# Changes to a nanobody against HisIE

The target was the histidine biosynthesis bifunctional protein HisIE from unclassified Chloroflexota.

Target sequence: MALKYDDRGLIPAIIQDDDSGEVLTLFWMNDEAVRQTAESRQVWRYSREHQKLMRKGETSGNYLNVRRVLYDCDEDALVVRVQPTGPACHTGERSCFYRELDVPQSD

Starting nanobody, numbered sequentially along the chain: QWQLVESGGGLVQAGGSLRLSCTASGFAVSENLIGWYRQTAGNEREWVAFILRDGDTYYADSVKGRFTISRDNAKNTVYLQMNSLKPEDTAVYYCATSAILRGRLTVYWGQGTPVTVSS

The two are predicted to dock like this:
């Protein structure tokens, strides 16, 4: 495998809405999760706690349909371009990135 | 070159059984994730089951308890045992695997084996 996994055997995968460009969430994937994501065209992640692959949307029905999988120049991160069938965050939000840190304004 | 060939499809009555085979060449089934998929006319392929390199198996909810995926490394073949077949299981069945080639994930598909379950 050309992809570079960290000490836990995982690679970070940014999930991005393919139509709007919005970043929806971030999942961690092992090699088998990456391969299954590409094969099934559904987003799979790896749970170290449960030691198994888990499909996003298995319980909720809010699947992430895969359009493209990109990797970065260092081969240690992915962007998965998706068409979501519903809210991407388990909180019910469209994106998991809905809270904002206060960043000082430059003068 | 990596190739997959499905076999074992056919016509069967509801409640019956079939065993599908997926024979690989160019790579070892023990070293790759192998999945089964099915497709009805006018629809996208849907995932059915897969087997991991370590032998762990996963099934779509629609087939749990009825289908069993298994592997024979000596024959370089993955099987899908389909029991208690229903008319809604009628589809063309494909096996698949993937590799990274020149920085792209390439999915390799077999040609498919048709399964018809009559009511």
């Amino acid at each position: 495998m050309a992809l570079k996994y960290d000490d836990r055997g995982l690679i970070p995968a940014i999930i991005q809405d393919d139509d709007s460009g919005e970043v929806l969430t971030l999942f961690w994937m092992n090699d088998e999760a990456v391969r299954q994501t590409a094969e099934s065209r559904q987003v799979w992640r790896y749970s170290r706690e449960h030691q198994k692959l888990m499909r996003k949307g298995e319980t909720s029905g809010n699947y992430l349909n895969v359009r493209r999988v990109l990797y970065d120049c260092d081969e240690d991160a992915l962007v998965v371009r998706v068409q979501p069938t519903g809210p991407a965050c388990h909180t019910g939000e469209r994106s998991c990135f809905y809270r904002e840190l206060d960043v000082p304004q430059s003068d | 070159q990596w190739q997959l060939v499905e076999s074992g499809g056919g016509l069967v009555q509801a409640g019956g059984s079939l065993r599908l085979s997926c024979t690989a060449s160019g790579f070892a089934v023990s070293e790759n994730l192998i999945g089964w998929y099915r497709q009805t006319a006018g629809n996208e392929r849907e995932w059915v089951a897969f087997i991991l390199r370590d032998g762990d198996t996963y099934y779509a909810d629609s087939v749990k308890g009825r289908f069993t995926i298994s592997r024979d490394n000596a024959k370089n073949t993955v099987y899908l045992q389909m029991n208690s077949l229903k008319p809604e299981d009628t589809a063309v069945y494909y096996c698949a695997t993937s590799a990274i080639l020149r920085g792209r994930l390439t999915v390799y598909w077999g040609q498919g084996t048709p399964v018809t379950v009559s009511s």

All structures and outcomes described here were computed, and they remain predictions untested by experiment.

1. Under Leu33Lys, predicted binding to the target was greatly improved. In CDR1, the leucine had rested against target Glu32. The lysine lay along target Arg35 and Gln36, hydrogen-bonded to Gln36 and formed a salt bridge with Glu39, so its reach and positive charge probably suited this glutamate-rich helix. Binder Tyr37 gained a hydrogen bond to target Gln36, while binder Ile100 and Gly103 lost their respective contacts with target Leu3 and Tyr71. This mutant became the incumbent, the design on which further changes were made.

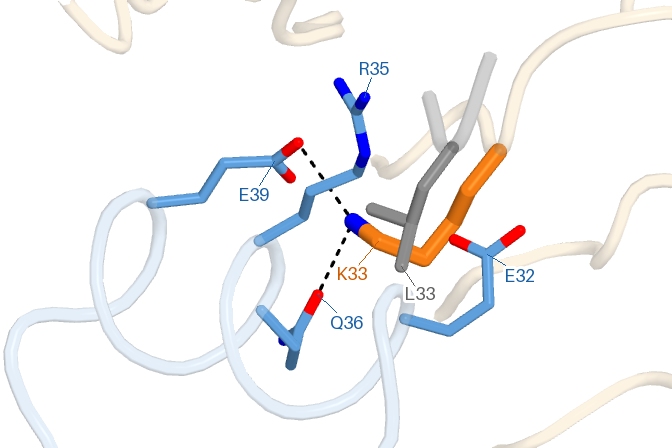
Leu33Lys, with the old side chain in gray, the new one in orange and target Glu32, Arg35, Gln36 and Glu39 in blue. Throughout, dashed lines are the polar contacts of just the one model drawn; the text follows the consensus of the predictions, so the two can differ.

2. Modelled affinity after Lys33Leu, Ile34Val and Arg53Lys stood far below that of the incumbent. Leu33 returned to target Glu32, giving up the bonds to Gln36 and Glu39. In CDR2, Lys53 only grazed target Glu32, where arginine had formed a salt bridge, and binder position 34 had no lasting contact either way. The reversal at position 33 was the likeliest cause, though it was not isolated here.

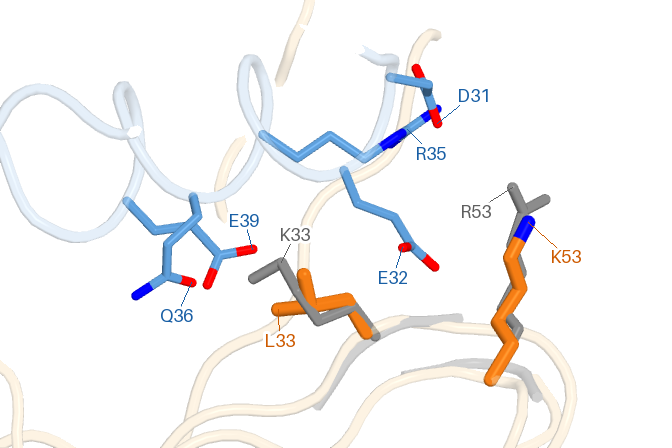
Lys33Leu and Arg53Lys beside target Asp31, Glu32, Arg35, Gln36 and Glu39.

3. The mutant with Leu52Thr, Ala99Gln and Leu101Glu, set against the incumbent, was predicted to be a stronger binder. In CDR2, the smaller, polar Thr52 kept the contact with target Glu32 but lost that with target Leu53, and binder Arg53 gained a backbone hydrogen bond to Glu32. In CDR3, position 99 still only brushed target Arg35, and Glu101 came just within reach of target Met1. No single change could be credited, and all three were carried forward.

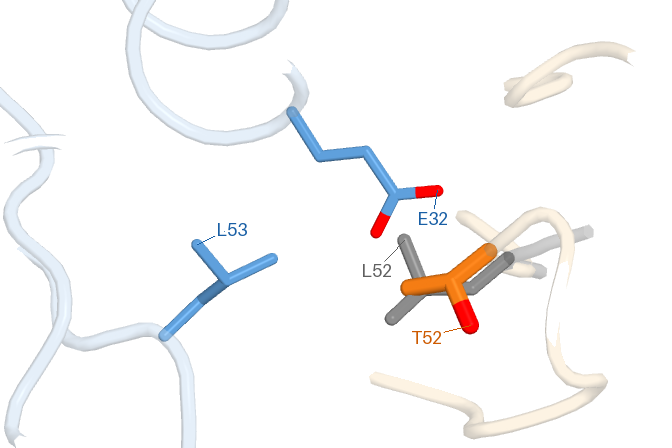
Leu52Thr with target Glu32 and Leu53.

4. Judged against the incumbent, Arg53Lys made no appreciable difference to computed binding. Both residues hydrogen-bonded to target Glu32 through the backbone, which probably explained why one basic side chain could replace the other. A new bond between the backbones of binder Gly103 and target Met1 brought no evident benefit, and the incumbent stayed.

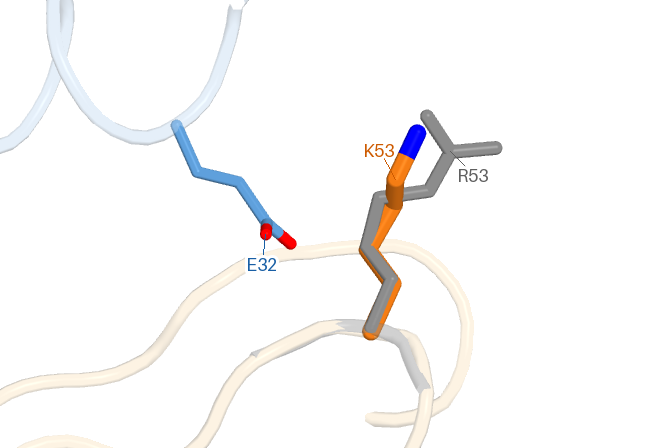
Arg53Lys next to target Glu32.

5. Given Phe50Gln, Arg53Lys and Val107Tyr, the mutant was expected to fall far short of the incumbent in binding. It could not be placed reliably on the target, so its contacts were unknown. Previously, Phe50 in CDR2 had nestled against target Gln36, Trp44 and Leu53, and Val107 in CDR3 against target Glu39. Since Arg53Lys alone had been neutral, suspicion fell on the lost ring at 50, the added bulk at 107, or both.

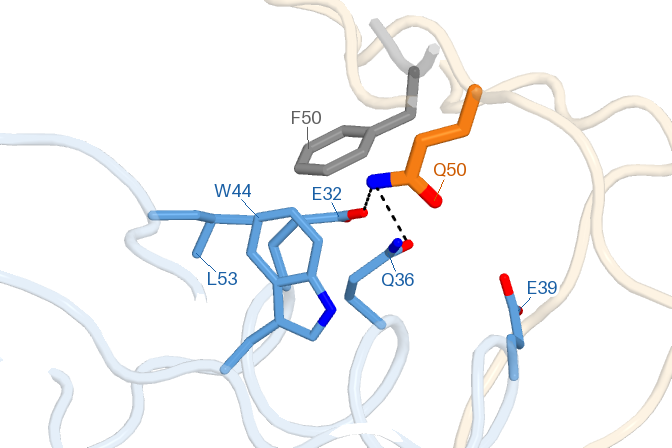
Phe50Gln among target Glu32, Gln36, Glu39, Trp44 and Leu53.

6. Under Ser98Gly, predicted binding was severely impaired. This CDR3 serine had made backbone hydrogen bonds to target Arg35 and Glu39, while its side chain touched Glu39 and hydrogen-bonded to it. Glycine kept only the backbone bonds. The missing hydroxyl was a likely cause, perhaps compounded by a more flexible loop.

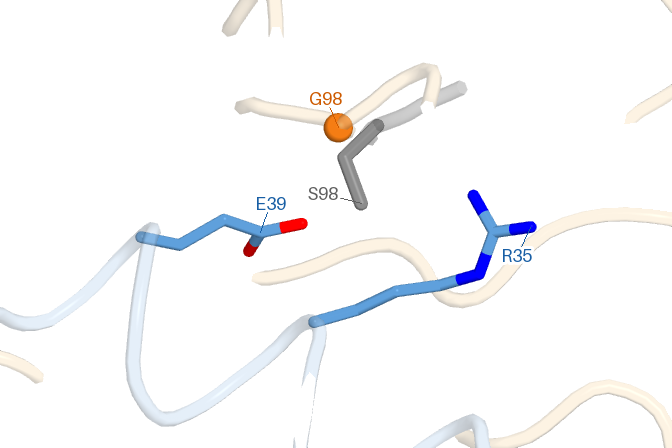
Ser98Gly with target Arg35 and Glu39.

7. Computed affinity after Ile34Val, Thr52Leu and Arg53Lys stood about level with that of the incumbent. Leu52 regained contact with target Leu53, Lys53 had no steady hold on target Glu32, and position 34 still lacked a partner. Binder Gly103 gained a backbone bond with target Met1, while binder Lys33 slipped off target Arg35. Leucine thus seemed acceptable at 52 in this combination, but none of the changes was kept.

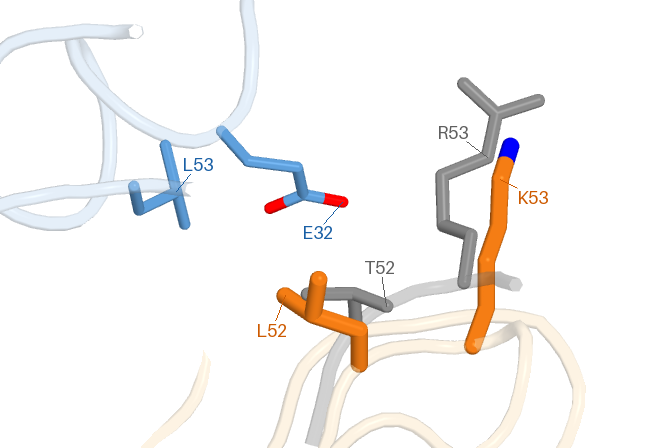
Thr52Leu and Arg53Lys near target Glu32 and Leu53.

8. The Ser98Thr mutant was modelled as a binder roughly equivalent to the incumbent. Threonine preserved the backbone bonds to target Arg35 and Glu39 and the side-chain bond to Glu39, supporting the idea that the hydroxyl mattered. It also leaned on Arg35, and binder Val107 reached target Ala38, but these additions gave no clear advantage. Serine was retained.

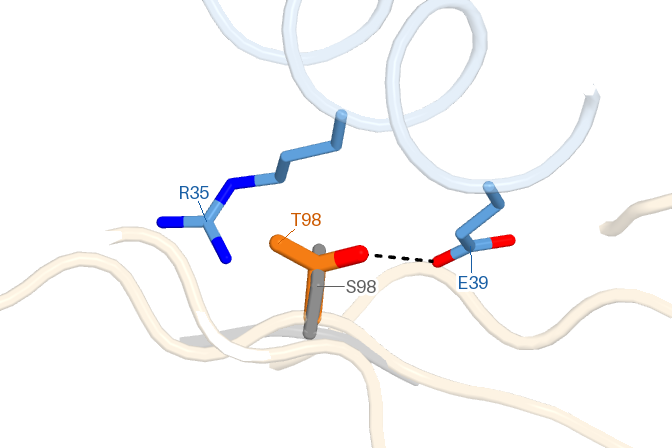
Ser98Thr with target Arg35 and Glu39.

9. Judged against the incumbent, Arg53Glu, Tyr58His and Arg102Tyr conferred greatly diminished predicted binding. Glu53 kept its backbone bond and formed a salt bridge with target Arg35, but put a negative charge against target Glu32. In CDR2, His58 touched target Trp44 instead of Lys52 and lost the tyrosine's hydrogen bond to the backbone of target Leu53. In CDR3, Tyr102 lost a backbone bond with target Met1. Any of these could have hurt, and gains elsewhere, including a salt bridge from binder Asp61 to target Arg55, did not compensate.

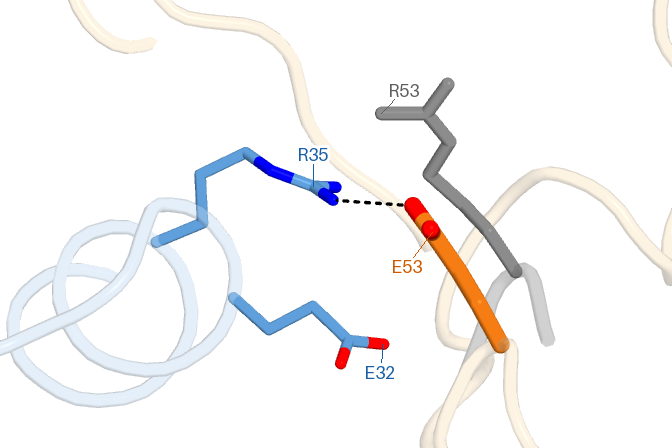
Arg53Glu beside target Glu32 and Arg35.

10. Given Phe50Ser, Ser98Tyr and Arg102Phe, the mutant was expected to bind far less well than the incumbent. No dependable bound arrangement emerged. The changes removed the ring that had met target Trp44 and Leu53, put a bulky residue where a small one had bonded to target Glu39, and replaced the arginine near target Met1. Their effects could not be separated.

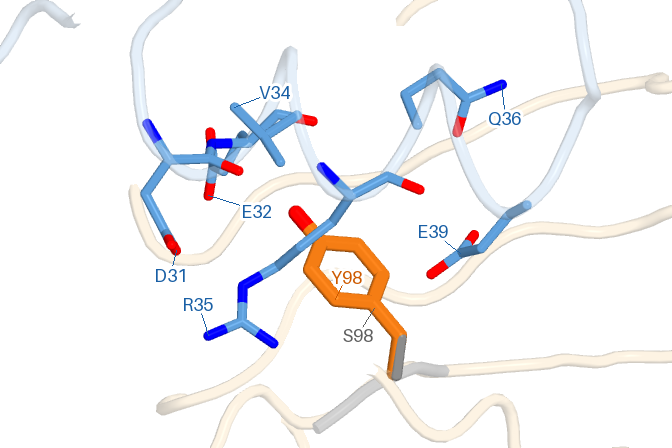
Ser98Tyr, overlaid on the earlier design's pose, with target residues including Arg35, Gln36 and Glu39.

11. Under Lys33Asp, Phe50Tyr and Gly103Ala, modelled binding was badly impaired, and the mutant's position on the target was uncertain. Aspartate reversed the charge that had paired with target Glu39, making repulsion plausible. Tyr50 added a hydroxyl to the ring that had sat by target Trp44, and Ala103 replaced a glycine that had only skimmed target Met1 and Tyr71. Either might also have contributed.

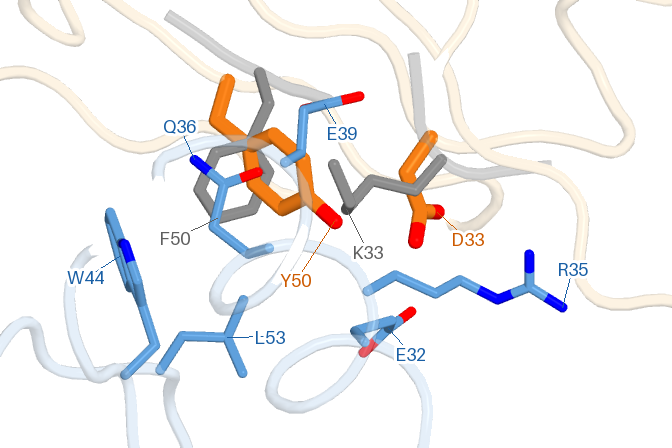
Lys33Asp and Phe50Tyr with target Glu32, Arg35, Gln36, Glu39, Trp44 and Leu53.

12. Predicted affinity after Arg53Leu, Ser98Gly and Arg102Ser stood far below that of the incumbent. Leu53 lay against target Glu32 and kept the backbone bond to it, Ser102 lost the bond with target Met1, and Gly98 again lacked the side-chain bond to target Glu39. Ser98Gly alone had caused a large drop and might have sufficed here, despite a new salt bridge between binder Lys64 and target Glu58.

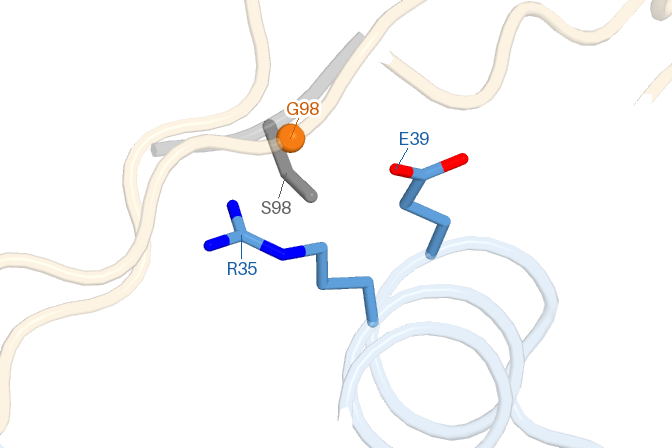
Ser98Gly beside target Arg35 and Glu39.

13. The Lys33Thr mutant, set against the incumbent, was predicted to be a weaker binder. Threonine hydrogen-bonded to target Glu32 but no longer reached Arg35, Gln36 or Glu39. Binder Arg53 also lost its backbone bond to Glu32, and binder Ser98 lost part of its hold on Glu39. A short, neutral polar side chain apparently could not replace lysine's length and charge.

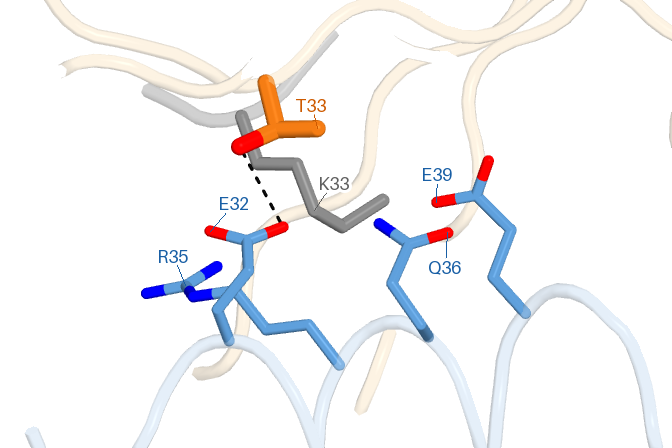
Lys33Thr with target Glu32, Arg35, Gln36 and Glu39.

14. Compared with the incumbent, Phe50Glu, Arg102His and Val107Asn gave much poorer computed binding. The complex was too uncertain for new contacts to be read. A carboxylate would plausibly fit poorly where Phe50 had met the hydrophobic target residues Trp44 and Leu53, but the other changes might also have disturbed the contacts with target Met1 and Glu39.

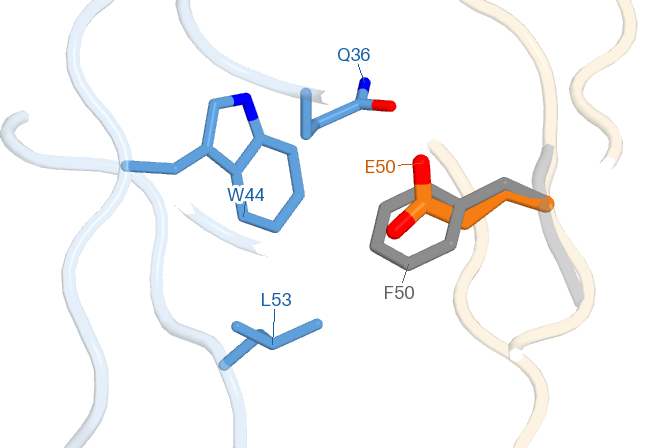
Phe50Glu, superimposed on the earlier design's pose, with target Gln36, Trp44 and Leu53.

15. Given Tyr58Thr, Thr97His and Ser98Asp, the mutant was expected to trail the incumbent in binding by a wide margin. It had no reliable placement, leaving the reasons tentative. Asp98 would have brought a like charge to target Glu39, and His97 added bulk where threonine had only brushed that glutamate. Thr58 was probably too short to reproduce the tyrosine's contacts with target Lys52 and Leu53.

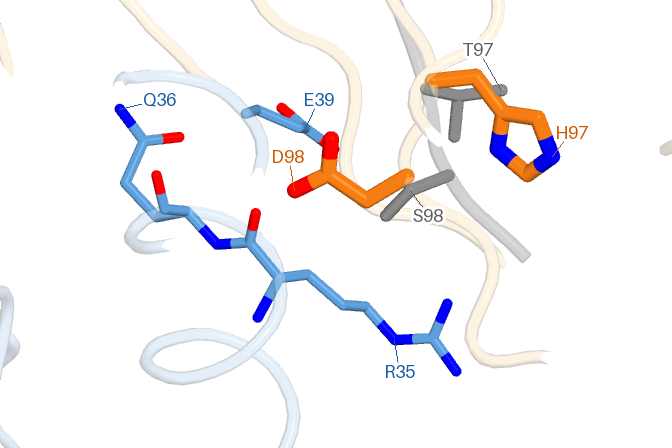
Ser98Asp and Thr97His, laid onto the earlier design's pose, with target Arg35, Gln36 and Glu39.

16. Under Phe50Gln alone, predicted binding was impaired. Glutamine still touched target Gln36 but lost target Trp44 and Leu53, suggesting that the ring's value lay in covering this hydrophobic patch. The drop was smaller than in mutant 5, so the accompanying changes there had probably added to the damage.

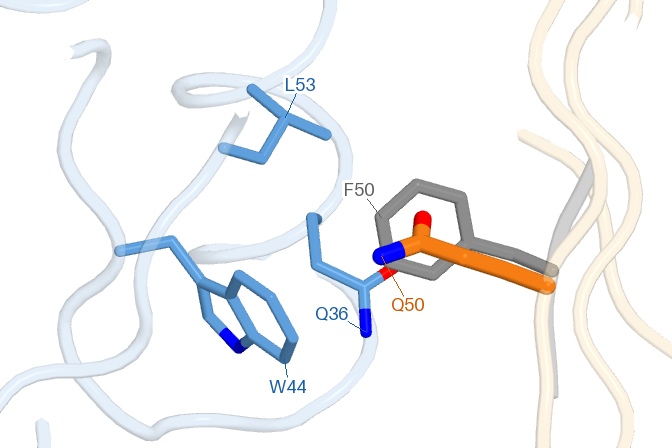
Phe50Gln with target Gln36, Trp44 and Leu53.

17. Modelled affinity after Ile100Phe stood roughly level with that of the incumbent. This CDR3 isoleucine had rested on target Arg35, whereas phenylalanine met target Leu3. One contact seemed to substitute for the other, and isoleucine was kept.

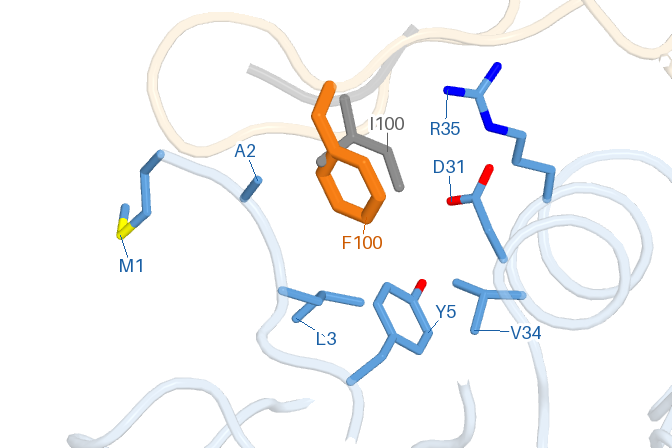
Ile100Phe with target residues including Leu3, Val34 and Arg35.

18. The mutant with Ser98Asn, Glu101Met and Gly103Asn was predicted to be a far weaker binder than the incumbent, and how it sat on the target was unresolved. Binder Glu101 and Gly103 had made only glancing contacts around target Met1, so disruption of the serine's bonds to target Glu39 was the readiest explanation. Replacing the glycine could also have reshaped the loop.

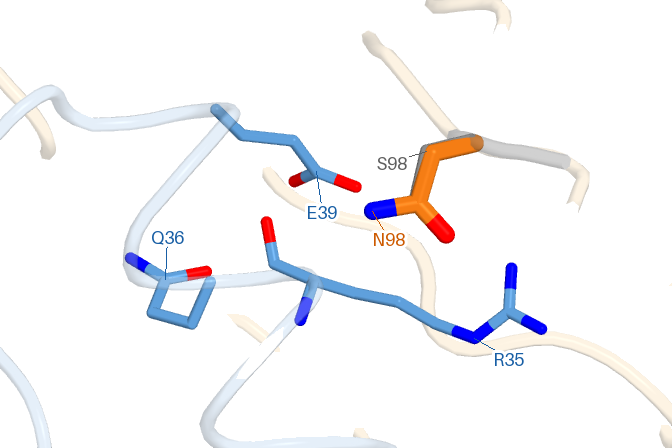
Ser98Asn, overlaid on the earlier design's pose, with target Arg35, Gln36 and Glu39.

19. Judged against the incumbent, Arg53Lys, Asp54Ser and Leu105Val conferred improved predicted binding. Lys53 kept the backbone bond to target Glu32, position 54 had no steady contact before or after, and Val105 in CDR3 met target Ala38 as leucine had. Binder Ile100 gained contact with target Val34. These similar contacts did little to explain the gain, although removing an aspartate might have eased repulsion from the acidic helix. All three changes were kept.

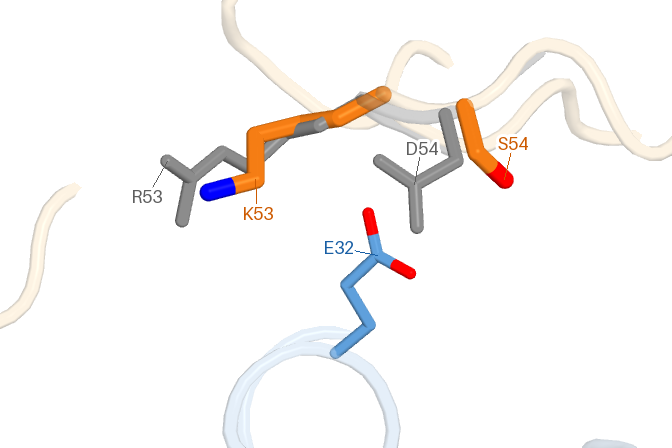
Arg53Lys and Asp54Ser with target Glu32.

The best design overall was mutant 19, predicted to bind far better than the starting nanobody. It carried Leu33Lys, Leu52Thr, Arg53Lys, Asp54Ser, Ala99Gln, Leu101Glu and Leu105Val.

Final sequence: QWQLVESGGGLVQAGGSLRLSCTASGFAVSENKIGWYRQTAGNEREWVAFITKSGDTYYADSVKGRFTISRDNAKNTVYLQMNSLKPEDTAVYYCATSQIERGRVTVYWGQGTPVTVSS

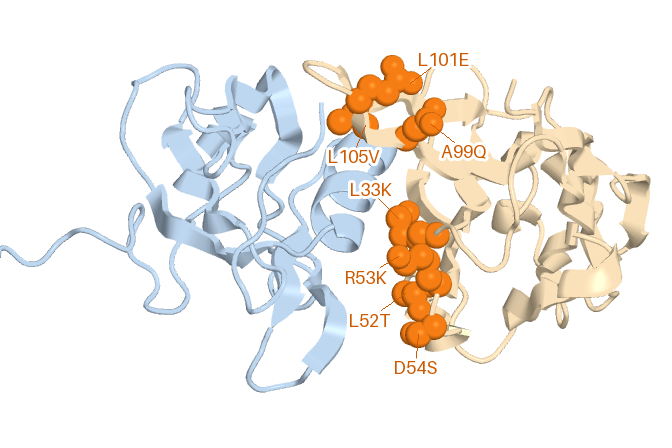
The whole final complex, with the target in pale blue, the binder in pale orange and side chains that differ from the start as orange spheres.

The predictions favored a binder that gripped the target helix from Glu32 to Ser40, above all at Glu39. That called for a long, positive side chain at binder position 33, where lysine did best, and a small hydroxyl-bearing one at 98, either serine or threonine. Binder Tyr37 also hydrogen-bonded to the helix, and Ile100, Val105 and Val107 supplied nonpolar contacts. On the adjoining target strands, phenylalanine was favored at binder position 50 to cover target Trp44 and Leu53, flanked by binder Trp47 and Tyr58. There was more latitude at binder positions 52 (threonine or leucine), 53 (arginine or lysine) and 100 (isoleucine or phenylalanine).

The predictions argued against leucine or threonine at 33, glycine at 98 and a nonaromatic polar residue at 50. Acidic residues at 33, 53 or 98, larger side chains than threonine at 98, and replacements of Tyr58 or Arg102 also looked best avoided, though that evidence came only from mutants with several changes.